Client: The target is a DUF222 domain-containing protein from Mycobacteriaceae, possibly just one domain of it.

Target sequence: MLNPTCPELLRAVIANLDELVLPQLEGPHARSSVKNMKLLLTHVIHRLEHEGPELAADNAEKRVAITELVELAPDLDGAAELGRRLEKIPSAGSYVAVATLADEAGQLRQLAIDASLLVHGNTAALGQEKADELLAPLRRQLRAQLGRDLGAVAHITPSEVYDHKGA

Starting minibinder: MKYKNFDPISDYLPGIDFELEDIDLNDETIEKIADEFYKLLVKAYGNKELAKKIKKLIKFYLFLYSFILKARKR

Folding the sequences together gives this model.
Amino acid sequence: MLNPTCPELLRAVIANLDELVLPQLEGPHARSSVKNMKLLLTHVIHRLEHEGPELAADNAEKRVAITELVELAPDLDGAAELGRRLEKIPSAGSYVAVATLADEAGQLRQLAIDASLLVHGNTAALGQEKADELLAPLRRQLRAQLGRDLGAVAHITPSEVYDHKGA
Amino acid sequence: MKYKNFDPISDYLPGIDFELEDIDLNDETIEKIADEFYKLLVKAYGNKELAKKIKKLIKFYLFLYSFILKARKR
Repeated sequence: MLNPTCPELLRAVIANLDELVLPQLEGPHARSSVKNMKLLLTHVIHRLEHEGPELAADNAEKRVAITELVELAPDLDGAAELGRRLEKIPSAGSYVAVATLADEAGQLRQLAIDASLLVHGNTAALGQEKADELLAPLRRQLRAQLGRDLGAVAHITPSEVYDHKGA
Repeated sequence: MKYKNFDPISDYLPGIDFELEDIDLNDETIEKIADEFYKLLVKAYGNKELAKKIKKLIKFYLFLYSFILKARKR
């Protein structure tokens, strides 16, 4: 277990940008680039600290949402296949490397996308009301995911990135 | 970027084809692209408040991706 931790090292990089680099820069573009680098590094620090628990939560929630969709659609062609694909995705648990959780998340993400596309591709046969019912578990999961993702970026989203400044 | 955990475009608008490689992602282009996705999100979800939240994530994703494109080549 190494010291300093990765977040501590990255905070040191941010401090050096503020103390050693930024004071030597005069142009507004160069200074804006340093500010953007600091925002990116701050975001990376947040993800190093929180990404594991957030991936674990997302993965568990997606397994539930996909299972619920399959259970609600016993007569939809392709739904049983979604269930079989879900069973084949390895479950990493919560005490593994972030890379392992991220691999599981990528597979679950693709399965959730495919499930959504399956319902959308059959909306004419299902009717809009039934299609919305089948999609509701995935949309509920996406709202939970959205809440966590917004928390991760709300403190560090640069207003200057969205600014229409003239020179 | 097929298996990224942070790709709100594919998560919220599955099946939408788009190409971001070799695009100049400056602030004005990011806002224009995010506005087009906002229109699609309103249509897909019927909820302007939800679409605004997702648009915020899309803008941040495009901002992160702009660093990736600049680091690869110019």

Where does the binder sit?

Consultant: On a largely helical surface, where target Leu142, Leu146 and Leu150 form a hydrophobic strip, with Arg109, Arg139 and Arg143 nearby. The site extends to Leu40 and His43. All structures and outcomes here are computed predictions, not measurements.

Client: Each mutant changes the binder and is compared with the parent, the best design so far. What about Tyr12Phe + Gly15Phe + Phe63Leu?

Consultant: Tyr12 hydrogen-bonds to target Leu142's backbone and touches Leu146, Gly15 grazes Leu117, and Phe63 meets Asn36. The mutant ranks lower, without a reliable pose. Losing the tyrosine hydroxyl may contribute.

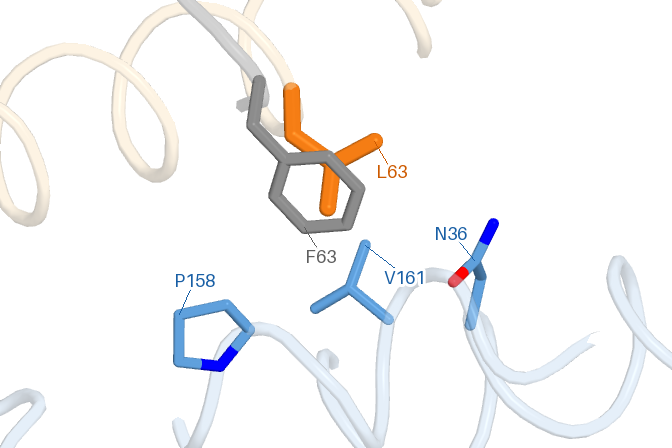
Phe63Leu near target Asn36, Pro158 and Val161, with the old side chain gray, the new orange and target residues blue. Throughout, dashed lines are the polar contacts of just the one model drawn; the text counts only contacts that most of the models share.

Client: And Asp11Glu + Asn47Asp + Leu50Phe?

Consultant: Asp11 contacts target Arg109, Leu142 and Gln145, while Asn47 skims Arg143 and Leu50 rests against it. This ranks higher and becomes the parent. In a shifted pose, Glu11 forms salt bridges with target Lys62 and Arg109, Asp47 pairs with Arg143, and Phe50 adds Leu146. Longer reach and complementary charge probably outweigh Tyr12's lost hydrogen bond.

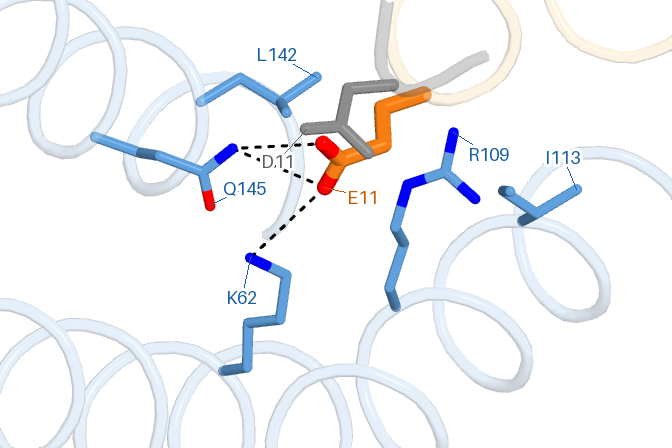
Asp11Glu with target Lys62, Arg109 and Gln145.

Client: Glu11Tyr + Asp24Ile?

Consultant: Glu11 holds those salt bridges; Asp24 has no lasting contact. The pair ranks lower. Tyr11 lies against target Ile113 and hydrogen-bonds to Gln141, but a neutral ring probably cannot replace the charge pairing.

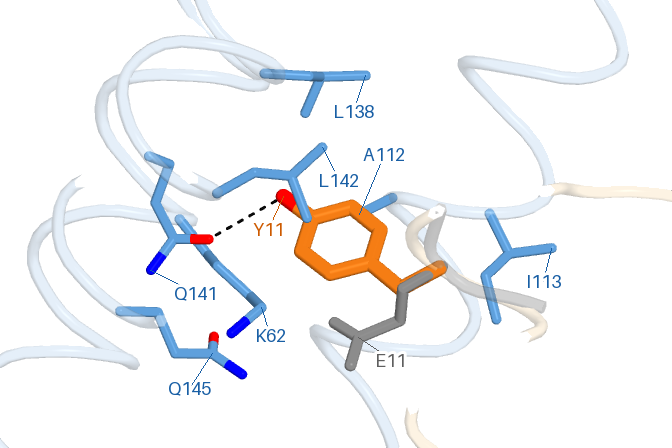
Glu11Tyr with target Lys62, Ile113 and Gln141.

Client: What happens with Asp47Phe + Lys70His?

Consultant: Asp47 pairs with target Arg143, and Lys70 is free of the target. The mutant ranks lower. Neither new residue makes steady contact, so the missing salt bridge is the likely cost.

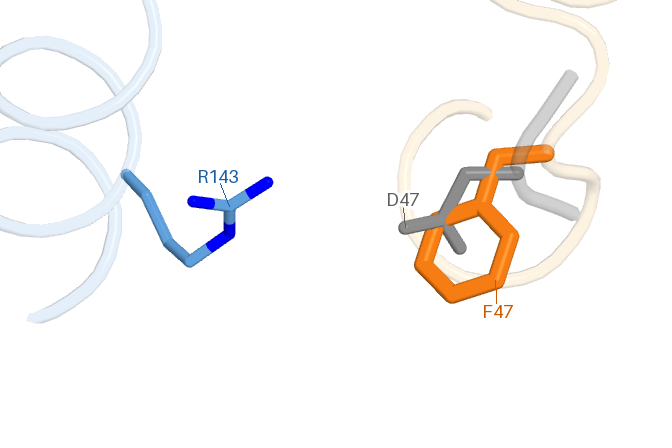
Asp47Phe beside target Arg143.

Client: Pro14Ser + Asp47Trp?

Consultant: Pro14 nestles against target Ser116 and Leu117, and Asp47 has its salt bridge. This ranks far lower, with no dependable pose. Besides removing the charge, it may loosen a loop that proline stiffens.

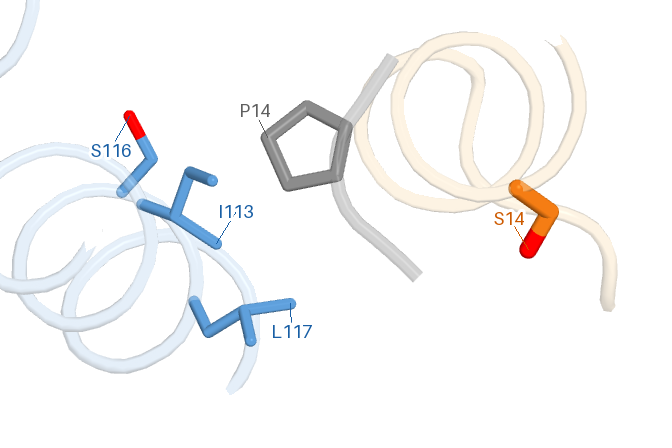
Pro14Ser, overlaid on the parent's pose, with target Ile113, Ser116 and Leu117.

Client: How about Phe50Ser + Leu57Thr + Phe67Gly?

Consultant: Phe50 covers target Arg143 and Leu146, Leu57 touches Leu146 and Asp149, and Phe67 meets Leu40. The mutant ranks far lower and its placement is uncertain. Shrinking these side chains presumably strips away hydrophobic packing.

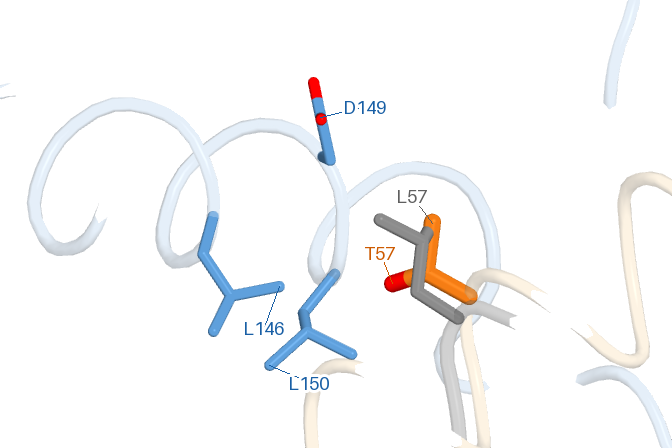
Leu57Thr with target Leu146, Asp149 and Leu150.

Client: Tyr12Val + Leu57His + Phe60Glu?

Consultant: Tyr12 touches target Leu142, Leu57 sits on Leu146 and Asp149, and Phe60 contacts His43, Val153 and Ile156. It ranks far lower, again with no trustworthy pose. Polar groups likely suit these greasy surfaces poorly.

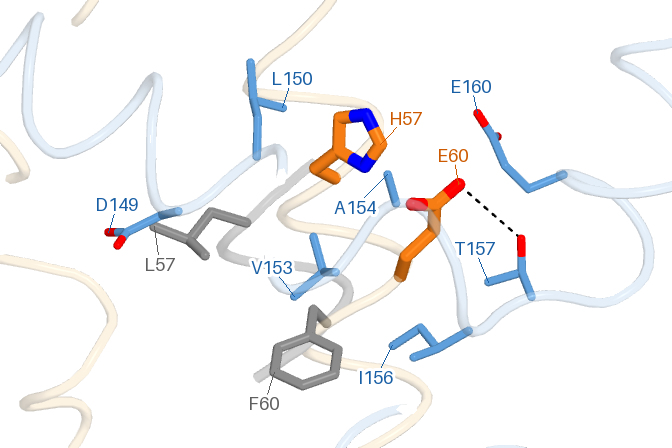
Phe60Glu and Leu57His near target Asp149, Leu150, Val153 and Ile156.

Client: And Ala44Phe + Phe67Tyr?

Consultant: Ala44 only brushes target Arg139; Phe67 leans on Leu40. The pair ranks higher and is carried forward. Phe44 reaches target His120, while Tyr67 keeps Leu40. The added aromatic contact plausibly helps, though the replacements' effects cannot be separated.

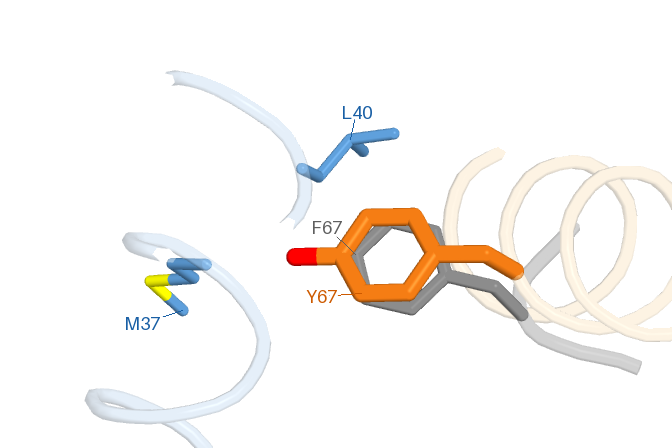
Phe67Tyr with target Met37 and Leu40.

Client: Asp27Asn + Phe60Leu + Arg72Leu?

Consultant: Of these, only Phe60 steadily touches the target, at His43, Val153 and Ile156. The mutant ranks higher, making it the new parent. Leu60 keeps the latter two, Leu72 stays clear, and Asn27 hydrogen-bonds to target Ser159's backbone. Binder Tyr12 now bonds to Asp149 and Leu146's backbone. These bonds may explain the gain, despite binder Glu11 approaching the like-charged Asp149.

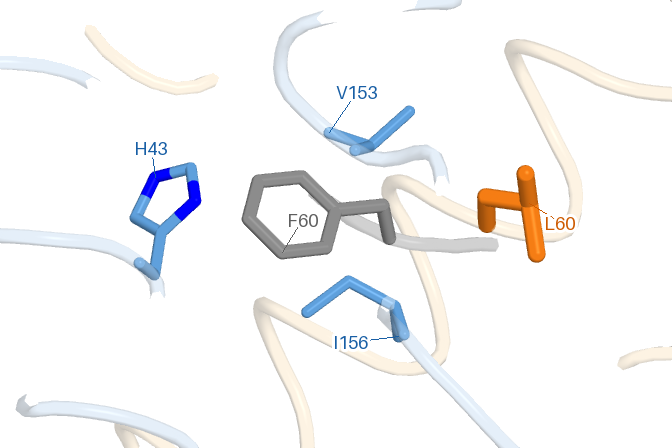
Phe60Leu with target His43, Val153 and Ile156.

Client: What does Tyr12Gln + Tyr67Leu do?

Consultant: Tyr12 has those bonds and lies on target Leu142 and Leu146. Tyr67 now touches Asn36 and Leu39 and hydrogen-bonds to the backbone of Thr157 and Ser159. This ranks far lower. The pose shifts, Gln12 hardly reaches target Leu142, and Leu67 packs against Asn36 and Leu40 without hydrogen bonds. Tyrosine's combination of ring and hydroxyl seems to matter.

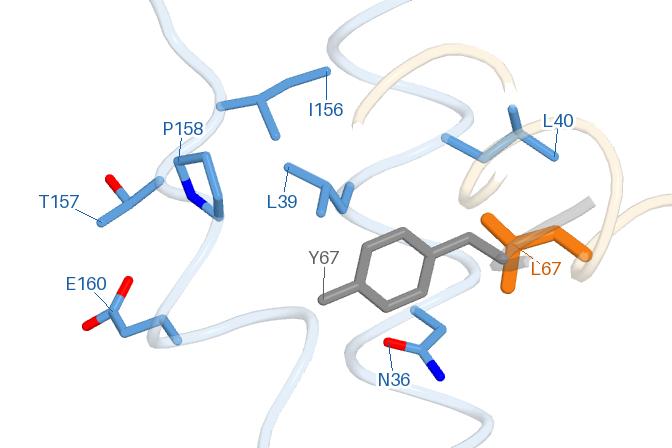
Tyr67Leu with target Asn36, Leu40 and Thr157.

Client: Pro8Ile + Lys53Arg?

Consultant: Pro8 has no stable contact, and Lys53 touches target Leu146. Together the replacements rank higher and are kept. Arg53 spans target Leu146 and Leu150, Ile8 grazes Asp149, and binder Glu11 no longer crowds that acid. Wider coverage and less repulsion could both help.

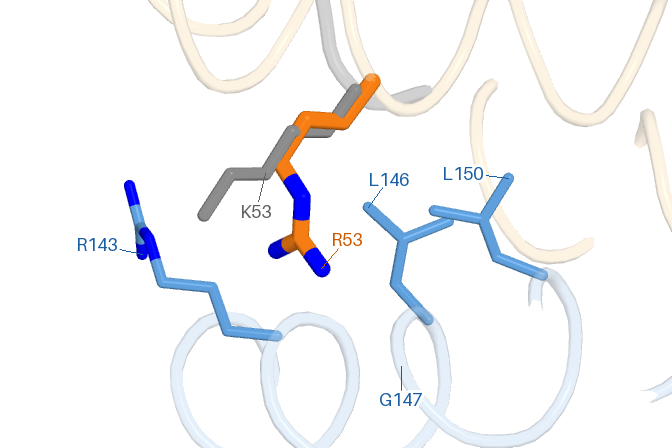
Lys53Arg with target Leu146 and Leu150.

Client: Tyr12Met + Tyr45Asp?

Consultant: Tyr12 bonds to target Leu146 and Asp149, and Tyr45 lies against Arg139. The mutant ranks far lower, with no convincing pose. Methionine cannot donate those hydrogen bonds, and aspartate lacks a ring's packing surface; either may be responsible.

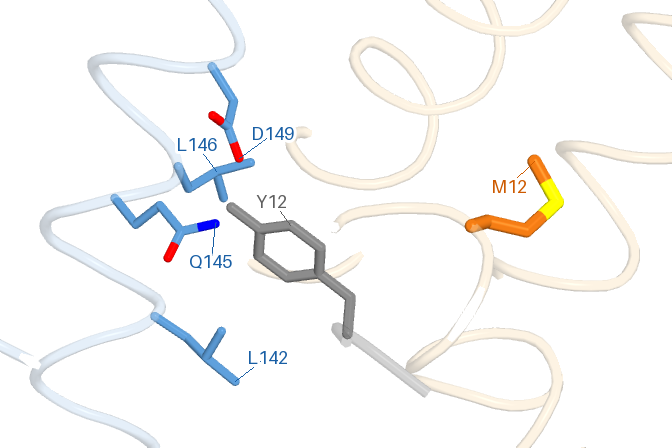
Tyr12Met, overlaid on the parent's pose, with target Leu142, Leu146 and Asp149.

Client: What about Asp7Thr + Glu11Val + Leu60Tyr?

Consultant: Both acids pair with target Arg109, Glu11 also with Lys62, and Leu60 touches Val153. This ranks far lower. The binder docks differently, with Tyr60 on target Val153, Ile156 and Val161, and Thr7 and Val11 disengaged. Losing the charged anchor is a likely cause.

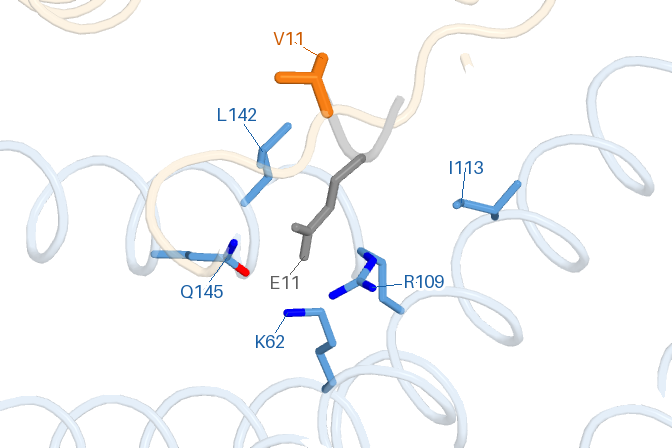
Glu11Val with target Lys62, Arg109 and Gln145.

Client: Ser10Thr + Lys70Arg?

Consultant: Ser10 just brushes target Ile113, as Lys70 does Ser159. The pair ranks far lower. Neither new residue holds a contact, and in the shifted pose binder Glu11 loses target Lys62 and Gln145. The contacts do not explain why such mild replacements move it.

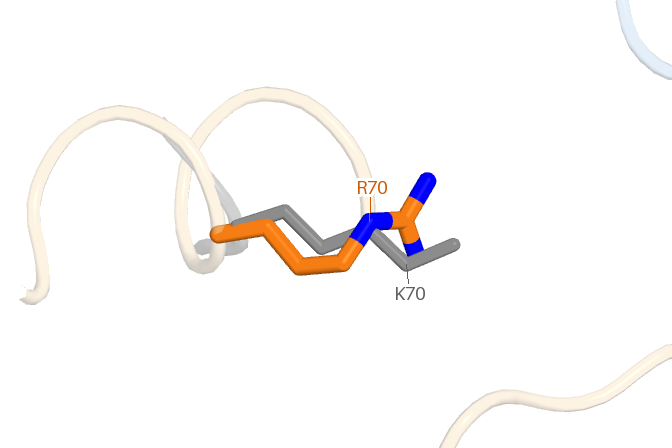
Lys70Arg, with the parent overlaid on the new pose and no target residue close enough to draw.

Client: And Phe44Glu + Leu57Val + Tyr67Phe?

Consultant: Phe44 contacts target His120 and Arg139; Leu57 covers Leu146, Asp149 and Leu150; Tyr67 bonds to Thr157 and Ser159. The mutant ranks far lower. Glu44 gains a salt bridge to target Arg139 and Val57 keeps its neighbors, but the pose shifts, and both Phe67 and binder Tyr12 are left without hydrogen bonds. Those losses probably outweigh the new bridge.

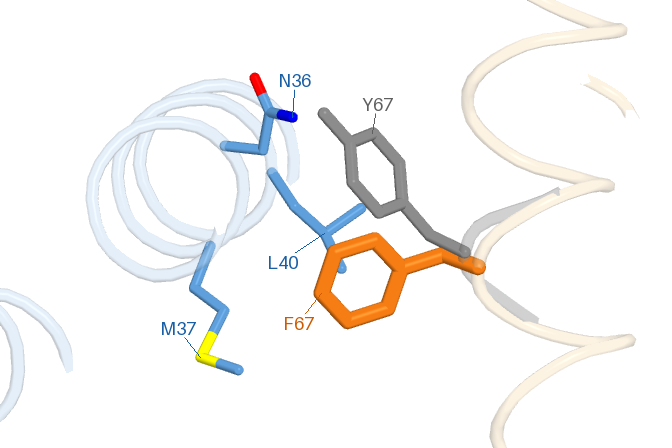
Tyr67Phe, with the parent overlaid on the new pose, near target Asn36, Met37 and Leu40.

Client: Tyr12Ser + Pro14Arg + Leu60Tyr?

Consultant: Tyr12 grips the target around Leu146 and Asp149, Pro14 touches Leu117, and Leu60 meets Val153. This ranks far lower. In a different pose, Ser12 skims target Arg109, Arg14 meets Gln145, and Tyr60 touches Leu39, His43 and Val161. Serine's hydroxyl is presumably on too short a side chain to stand in for tyrosine's.

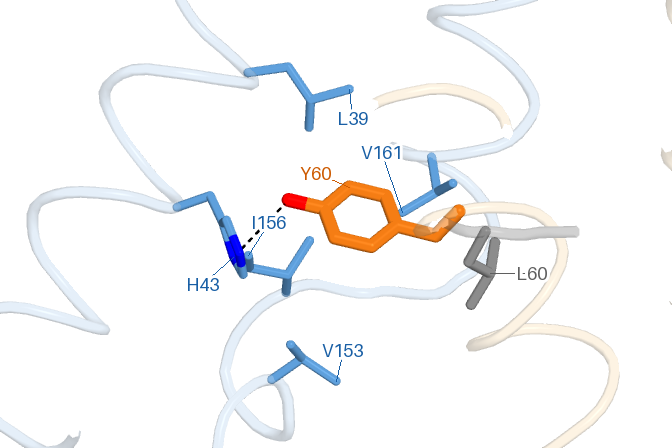
Leu60Tyr with target Leu39, His43 and Val161.

Client: How does Asn27Asp + Ala71Ser fare?

Consultant: Asn27 bonds to target Ser159's backbone, and Ala71 lightly touches Leu40. It ranks lower. Asp27 rests on target Tyr162 instead, Ser71 has no steady partner, and binder Tyr67 loses its backbone bonds. Asparagine's amide, which unlike aspartate can donate a hydrogen bond, may help secure this loop.

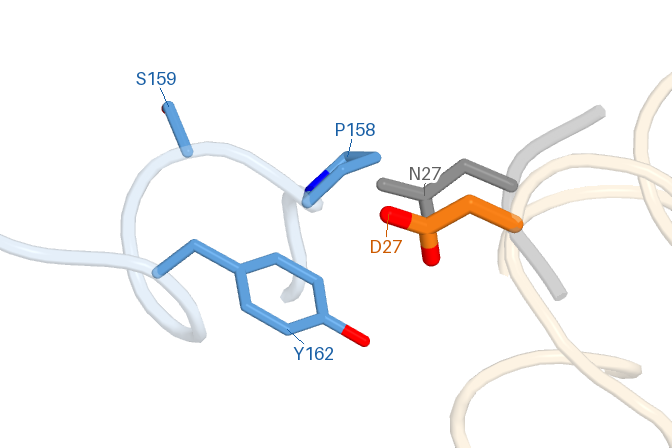
Asn27Asp with target Pro158, Ser159 and Tyr162.

Client: Phe44Leu + Leu57Asn?

Consultant: Phe44 contacts target His120 and Arg139, and Leu57 spans Leu146, Asp149 and Leu150. The mutant ranks far lower. As the pose shifts, Leu44 retains only target Arg139, and Asn57 only Leu150, hydrogen-bonding to its backbone. That bond apparently cannot repay the lost packing.

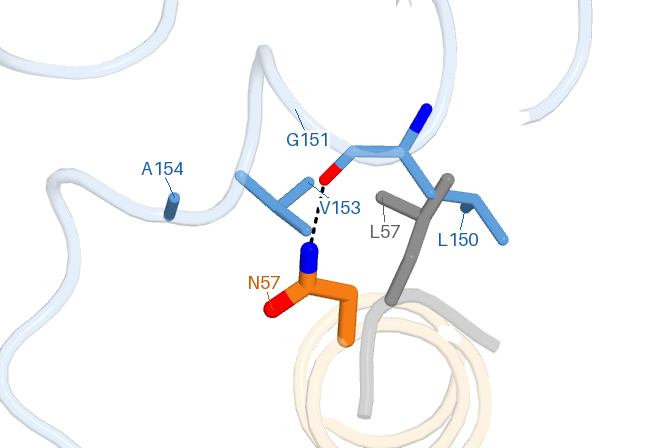
Leu57Asn, with the parent overlaid on the new pose, near target Leu150 and Val153.

Client: Which design is best overall?

Consultant: The parent carrying Pro8Ile + Asp11Glu + Asp27Asn + Ala44Phe + Asn47Asp + Leu50Phe + Lys53Arg + Phe60Leu + Phe67Tyr + Arg72Leu. It ranks far higher than the start, with a confidently predicted interface.

Final sequence: MKYKNFDIISEYLPGIDFELEDIDLNNETIEKIADEFYKLLVKFYGDKEFAKRIKKLIKLYLFLYSYILKALKR

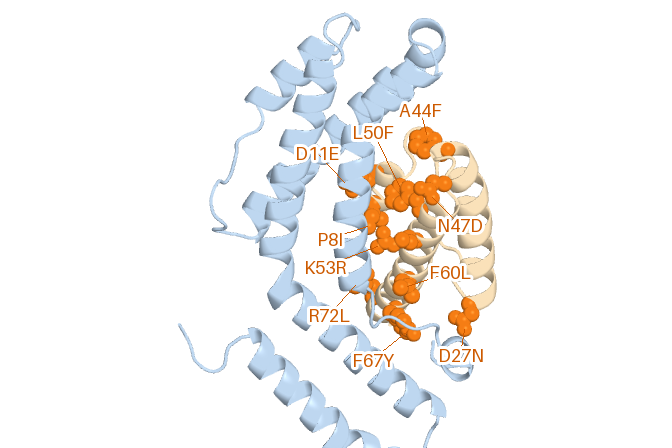
The final complex, with the target pale blue, the binder pale orange and side chains that differ from the start as orange spheres.

Client: So what does this target want?

Consultant: Replacements always come in groups here, so individual roles are inferred. The predictions favor binder Phe50, Ile54, Leu57 and the long Arg53 side chain over the target's leucine strip, with Leu60 on Val153 and Leu64 on His43 and Ile156. They favor acids at binder positions 7, 11 and 47, facing target Arg109, Lys62 and Arg143. Binder Tyr12 and Tyr67 combine packing with hydrogen bonds, Asn27 bonds to the target's Ser159 loop, and Pro14, Phe44 and Tyr45 cover target Leu117, His120 and Arg139.

The predictions argue against neutralizing those acids, replacing Tyr12 or Tyr67, putting a smaller or polar residue at binder position 57, or trading hydrophobic packing for an isolated polar contact.